# Designing a minibinder against Ta0179

A phenylalanine on a helix of the target lies within reach of two binder helices at once. It belongs to UPF0200 protein Ta0179 from Thermoplasma acidophilum, and its neighbors include a tyrosine and a loop carrying two aspartates.

Target sequence: MIVVTGMPGAGKDEFVKVARSLGFIDLHMGNTVREFAKNAGIPEIDHEIGNFATSERKKYGMDIWAVRTAQKITDDGRTVIDGLRNYEELQYFSKFSENPYVVAIFASRKDRFSRILKRDRPDDIRTMEELIERDTRELSWGIGNVIALADYMIVNDDTLETFHARCRKLLTEKFSISNKI

The starting design, a 74-residue minibinder: MTIQKLLFEAIRAVQRAGDPALAERYQEISARFFEVFEREYRGRDQSDEERRRDRDELRELADEFADLLDAARQ

Computed backbone of the complex, before any changes:
């Protein structure tokens, strides 16, 4: 199992894209949140989904989204977990699966904002204030602890081609060991 | 083999088979597994008897996953 983490817009989606090309199965914990929110009648608005995710953590525990996502795992040796937010979620996966490998993606807030604007997704962050609010929510969930305790860090401060090469190098070296077992 | 390894082998075989009845069996068995797994994961104050019952249930669930895996491969 590989766990990818990082602040919004750091480049996790590009890491996952490289992983998919190498035969990994990605599970995004945010998709689990959106599924439960839809069933609860929560509007599909970033702030509303984030508040729902927080309230569920308060009710059922800080690891609730790991609990719900773990039920979707079909092959832990070929799985990349994206959207992990706190250390309690990592502890749950560590008990369920053998030796999760945590990869943190780092980029500056300025670079993350520029990339978010360029991708121009519907209902995405449009202002620095919105990015600060999103970062504050992510930090309140505990993502800073996961990033600080990662097994490996990929810095995303150069070209996309350089970043993809760094991702591929790590995944082929680490995945080759995990896939053969 | 860990019970998680059996669970992963079983769901992959069930998905390849594409049989709705086997998928329903997987959902039932996996729901019982996660209930026991969650209890053991959180159960700091469980009695020795409760821990023994959970270990016995996990052993039964491992057999049920193995049986499901065999059924999905046929």
């Amino acid at each position: 199992m590989i766990v990818v983490t990082g602040m919004p817009g750091a480049g996790k989606d590009e890491f996952v894209k490289v992983a998919r090309s190498l035969g990994f199965i990605d599970l995004h914990m945010g998709n689990t949140v959106r599924e439960f929110a839809k069933n609860a009648g929560i509007p599909e608005i970033d702030h509303e989904i984030g508040n729902f995710a927080t309230s569920e953590r308060k009710k059922y525990g800080m690891d609730i989204w790991a609990v719900r996502t773990a039920q979707k795992i079909t092959d832990d040796g070929r799985t990349v977990i994206d959207g992990l937010r706190n250390y309690e979620e990592l502890q749950y996966f560590s008990k369920f699966s053998e030796n999760p490998y945590v990869v943190a993606i780092f980029a500056s807030r300025k670079d993350r904002f520029s990339r978010i604007l360029k991708r121009d997704r519907p209902d995405d962050i449009r202002t620095m204030e919105e990015l600060i609010e999103r970062d504050t929510r992510e930090l309140s969930w505990g993502i800073g602890n996961v990033i600080a305790l990662a097994d490996y860090m990929i810095v995303n401060d150069d070209t996309l081609e350089t970043f993809h090469a760094r991702c591929r190098k790590l995944l082929t070296e680490k995945f080759s060991i995990s896939n053969k077992i | 083999m860990t019970i998680q390894k059996l669970l992963f082998e079983a769901i992959r075989a069930v998905q390849r088979a594409g049989d709705p009845a086997l998928a329903e069996r997987y959902q039932e068995i996996s729901a019982r597994f996660f209930e026991v797994f969650e209890r053991e994961y959180r159960g700091r104050d469980q009695s020795d008897e409760e821990r023994r019952r959970d270990r016995d249930e996990l052993r039964e669930l491992a057999d049920e996953f193995a049986d499901l895996l065999d059924a999905a491969r046929q």

Every structure and outcome here is computed, and none is measured. Each variant makes one replacement in the parent sequence, meaning the best design so far. Replaced residues are always the binder's.

## Around the target's Tyr92 and Phe96

Does phenylalanine in place of Tyr41 strengthen the binder's hold?

Prediction: No, binding gets weaker. Tyr41, on helix 2, rests against the target's Tyr92 and Lys95 and hydrogen-bonds to the Tyr92 backbone. The variant cannot be placed reliably on the target. Since phenylalanine lacks only the hydroxyl, that hydrogen bond probably matters.

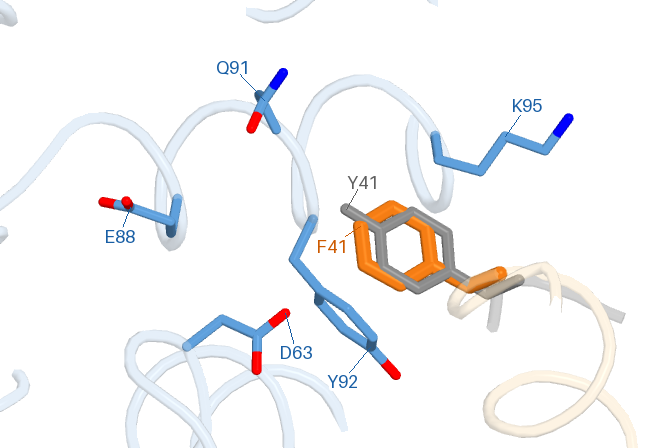
Phenylalanine (new, orange) in place of Tyr41 (old, gray), with target residues in blue, including Tyr92 and Lys95. In every panel, a dashed line is a polar contact in that particular model; the text follows the consensus of the predictions, so the two can differ.

Is the variant with methionine in place of Gln4 better, worse or tied?

Prediction: Worse. Gln4, on helix 1, touches the target's Phe96 and hydrogen-bonds to its backbone. Methionine keeps the touch but has no amide for the bond, and the binder's Phe33 also loses contact with Phe96. Either loss may contribute.

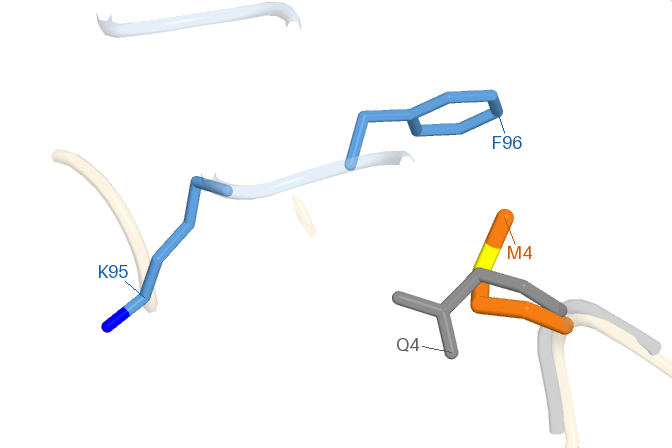
Methionine in place of Gln4, with the target's Lys95 and Phe96.

What happens to binding with isoleucine in place of Arg42?

Prediction: It likely drops sharply. Arg42, on helix 2, forms a salt bridge with the target's Asp63. Short, uncharged isoleucine cannot pair with a carboxylate, which may explain why no dependable complex emerges.

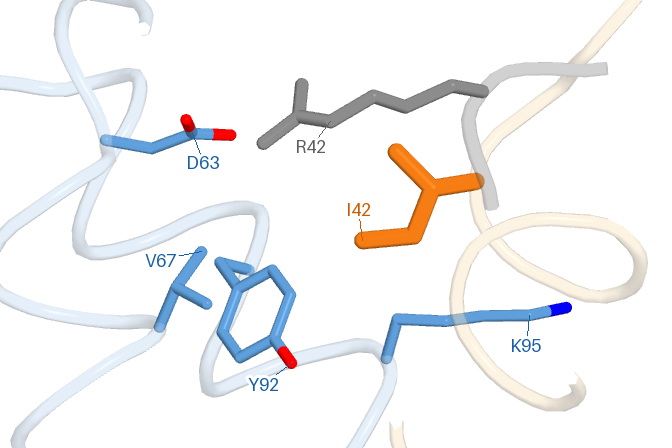
Isoleucine in place of Arg42, laid onto the parent's pose, near the target's Asp63, Val67, Tyr92 and Lys95.

With aspartate in place of Glu38, is binding increased, decreased or unchanged?

Prediction: Essentially unchanged. Glu38, on helix 2, lies against the target's Val67 and Tyr92 and hydrogen-bonds to the latter. Aspartate, one carbon shorter, gives up Val67 but keeps both interactions with Tyr92, so the Val67 contact seems dispensable. The parent sequence stays.

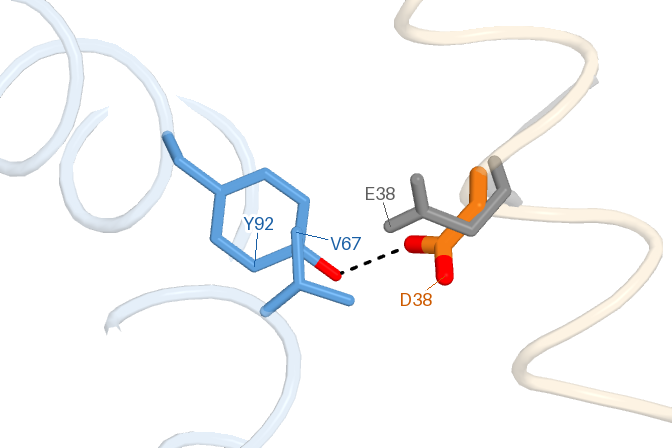
Aspartate in place of Glu38, with the target's Val67 and Tyr92.

## The target's acidic loop and neighboring aromatic rings

Would you expect asparagine in place of Arg12 to make the binder hold less or more avidly than the parent sequence?

Prediction: Far less avidly. From helix 1, Arg12 hydrogen-bonds to the backbone of the target's Thr74 and lies along Asp75, forming a salt bridge with it. With asparagine, the binder's position is uncertain. Polarity apparently cannot substitute for arginine's reach and charge.

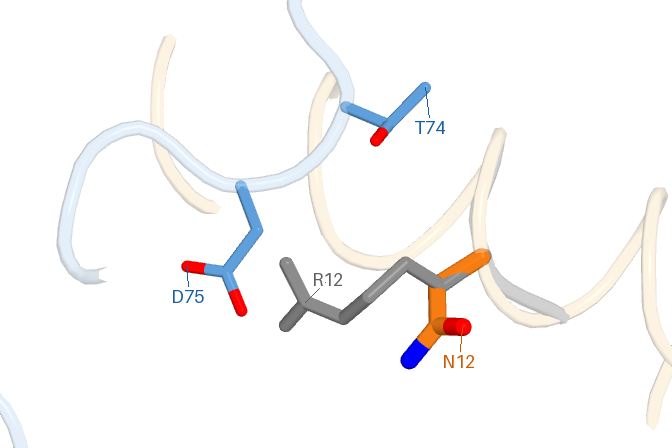
Asparagine in place of Arg12, laid onto the parent's pose, with the target's Thr74 and Asp75.

Does isoleucine in place of Tyr41 tighten the binder's grip?

Prediction: No, the grip weakens. Isoleucine has neither the ring that meets the target's Tyr92 and Lys95 nor the hydroxyl that bonds to the backbone, and it yields no trustworthy pose. Again, a purely nonpolar side chain seems insufficient here.

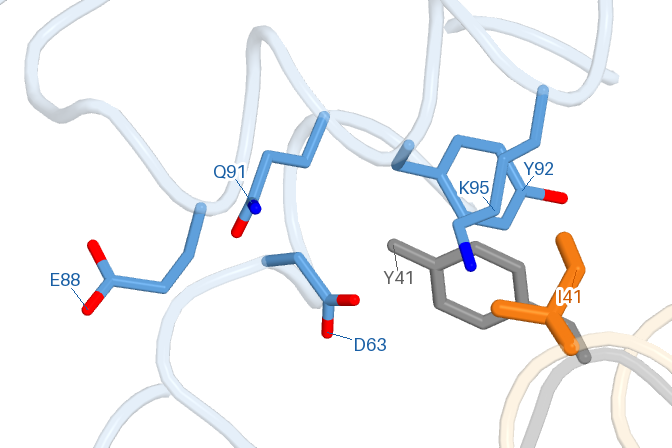
Isoleucine in place of Tyr41, near the target's Gln91, Tyr92 and Lys95.

Which label fits lysine in place of Phe33: better, worse or a tie?

Prediction: Worse, by a wide margin. Phe33, on helix 2, touches only the target's Phe96, yet the lysine variant finds no settled position. A flexible, charged side chain is presumably a poor substitute for a ring at this hydrophobic contact.

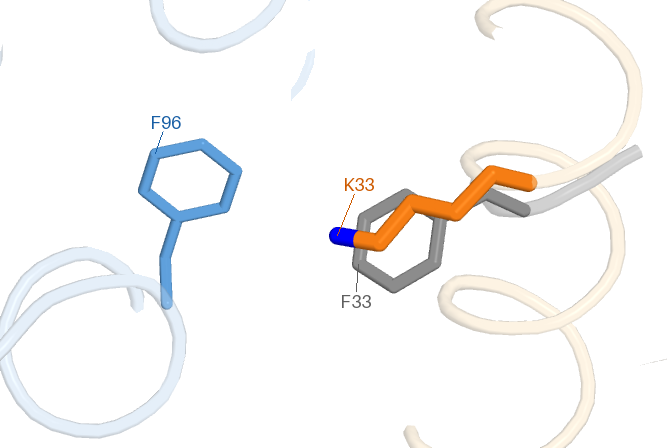
Lysine in place of Phe33, beside the target's Phe96.

Where does binding go with valine in place of Phe8?

Prediction: It likely falls steeply. Phe8, on helix 1, spans the target's Ile73, Thr74, Asp76 and Phe96. The valine variant has no reliable placement. Valine may be too short to reach the loop, and it offers no polar group in compensation.

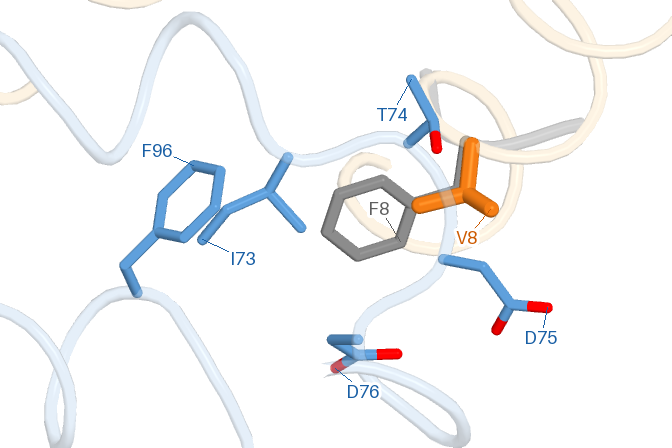
Valine in place of Phe8, laid onto the parent's pose, with the target's Ile73 to Asp76 and Phe96.

How would you classify binding with tryptophan in place of Tyr41: increased, decreased or unchanged?

Prediction: Decreased. Tryptophan still meets the target's Tyr92 and Lys95, and it adds contact with Gln91 and a hydrogen bond to Asp63. But the bond to the Tyr92 backbone disappears, and the binder's Glu38 loses Tyr92 altogether. The new contacts apparently do not repay those losses.

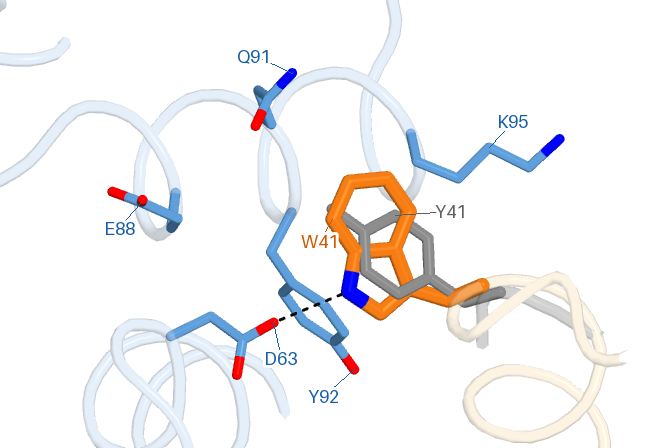
Tryptophan in place of Tyr41, with the target's Asp63, Gln91, Tyr92 and Lys95.

Can you tell whether leucine in place of Phe8 makes the binder hold less or more avidly?

Prediction: Much less avidly. Leucine is larger than valine, but it too leaves the pose unresolved. A branched hydrocarbon perhaps cannot reproduce the flat ring's fit against the target's loop and Phe96, and its side chain cannot hydrogen-bond instead.

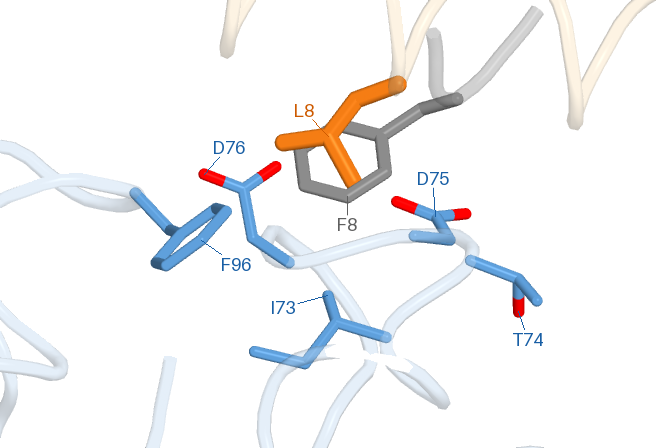
Leucine in place of Phe8, with the target's Ile73 to Asp76 and Phe96.

## From the target's Asp76 across to Ala70

Does leucine in place of Lys5 strengthen binding?

Prediction: No, it weakens binding, and the complex becomes uncertain. Lys5, on helix 1, has no consistent target contact in the parent sequence, so contacts do not explain this result. Losing a positive charge near the target's Asp76 is one possibility.

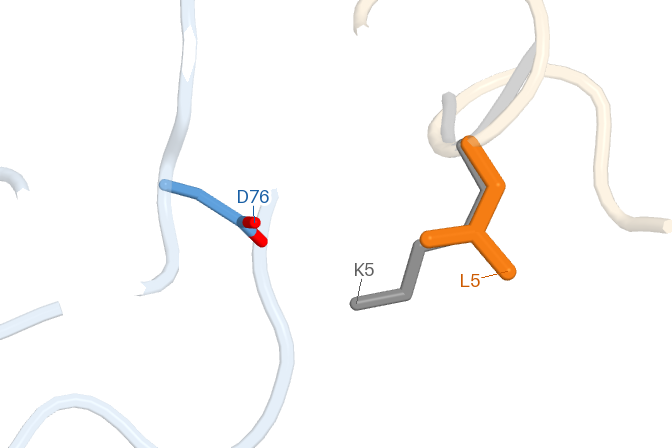
Leucine in place of Lys5, laid onto the parent's pose, near the target's Asp76.

Would you tag isoleucine in place of Phe33 as better, worse or a tie?

Prediction: Far worse. Isoleucine keeps the position hydrophobic but, like lysine, gives no credible pose. Together, these variants suggest that the ring's shape matters, whether for meeting the target's Phe96 or for supporting the binder's own fold.

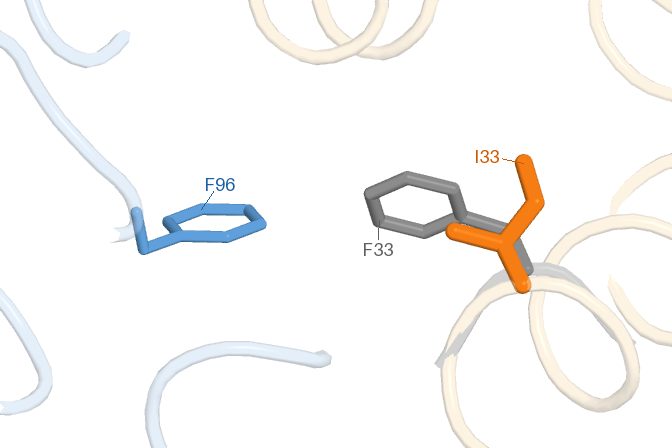
Isoleucine in place of Phe33, laid onto the parent's pose, beside the target's Phe96.

What becomes of binding with threonine in place of Ile11?

Prediction: It likely goes down. Ile11, on helix 1, leans against the target's Thr74. Threonine is also branched, but smaller and more polar, and the variant cannot be positioned with confidence. This contact seems to need nonpolar bulk.

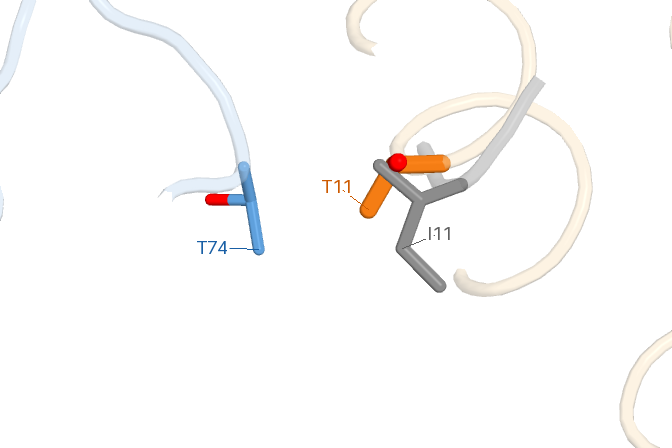
Threonine in place of Ile11, beside the target's Thr74.

Does glutamine in place of Phe8 leave binding increased, decreased or unchanged?

Prediction: Increased. Glutamine retains contact with the target's Thr74 and Asp76, lets go of Ile73 and Phe96, and adds a hydrogen bond to the Asp76 backbone. Elsewhere, the binder's Arg12 settles against Thr74, while its Phe33 loses Phe96.

A loop often leaves backbone groups free to bond, and a slender amide can reach them. That may be why glutamine helps where valine and leucine do not. This variant becomes the parent sequence.

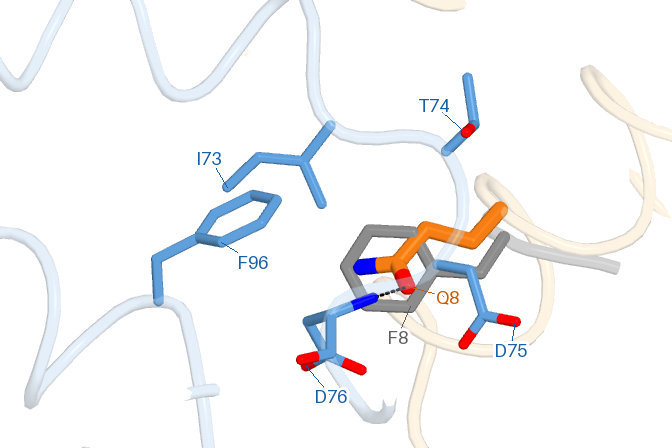
Glutamine in place of Phe8, with the target's Ile73 to Asp76 and Phe96.

With tryptophan in place of Phe34, would you say the binder holds less or more avidly than the new parent sequence?

Prediction: Far more avidly. On helix 2, tryptophan meets the same target residues as phenylalanine does: Ala70, Gln71 and Phe96. Its larger ring plausibly covers that surface more fully. The binder's Gln8 and Phe33 now touch Phe96 too, although its Gln4 loses the hydrogen bond to the Phe96 backbone, which is evidently not indispensable. This replacement is carried forward.

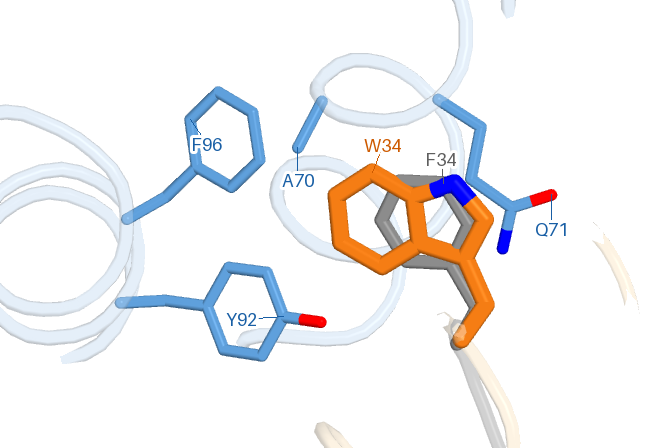
Tryptophan in place of Phe34, with the target's Ala70, Gln71, Tyr92 and Phe96.

## The whole interface

The best design overall combines glutamine in place of Phe8 with tryptophan in place of Phe34. It is predicted to bind far better than the starting design, with a confidently modelled interface.

Final sequence: MTIQKLLQEAIRAVQRAGDPALAERYQEISARFWEVFEREYRGRDQSDEERRRDRDELRELADEFADLLDAARQ

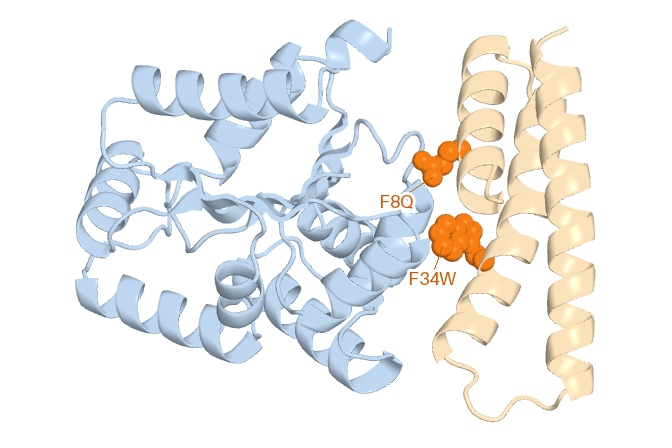
The final complex, target pale blue and binder pale orange, with the replaced side chains, Gln8 and Trp34, as orange spheres.

What does this target want from a binder? Around its Phe96, the predictions favor aromatic rings on binder helix 2: Phe33, the larger Trp34, and Phe37, which also meets the target's Tyr92 and Lys95 but is never varied here. The binder's Gln4 completes this cluster and fares better than methionine.

At the target's Tyr92, they favor a hydrogen-bonding tyrosine at binder position 41 and a carboxylate at 38, whether glutamate or aspartate. Along the loop, they favor glutamine at binder position 8 to bond with the backbone, and nonpolar isoleucine at 11.

They also favor long, positive side chains opposite the target's aspartates: Arg42 for Asp63, Arg12 for Asp75, and Lys5, which forms a salt bridge with Asp76 in the final model. The replacements they disfavor remove those charges, take away the ring at 33, shrink Ile11 to threonine, disturb Tyr41's backbone bond, or put a branched hydrocarbon at 8.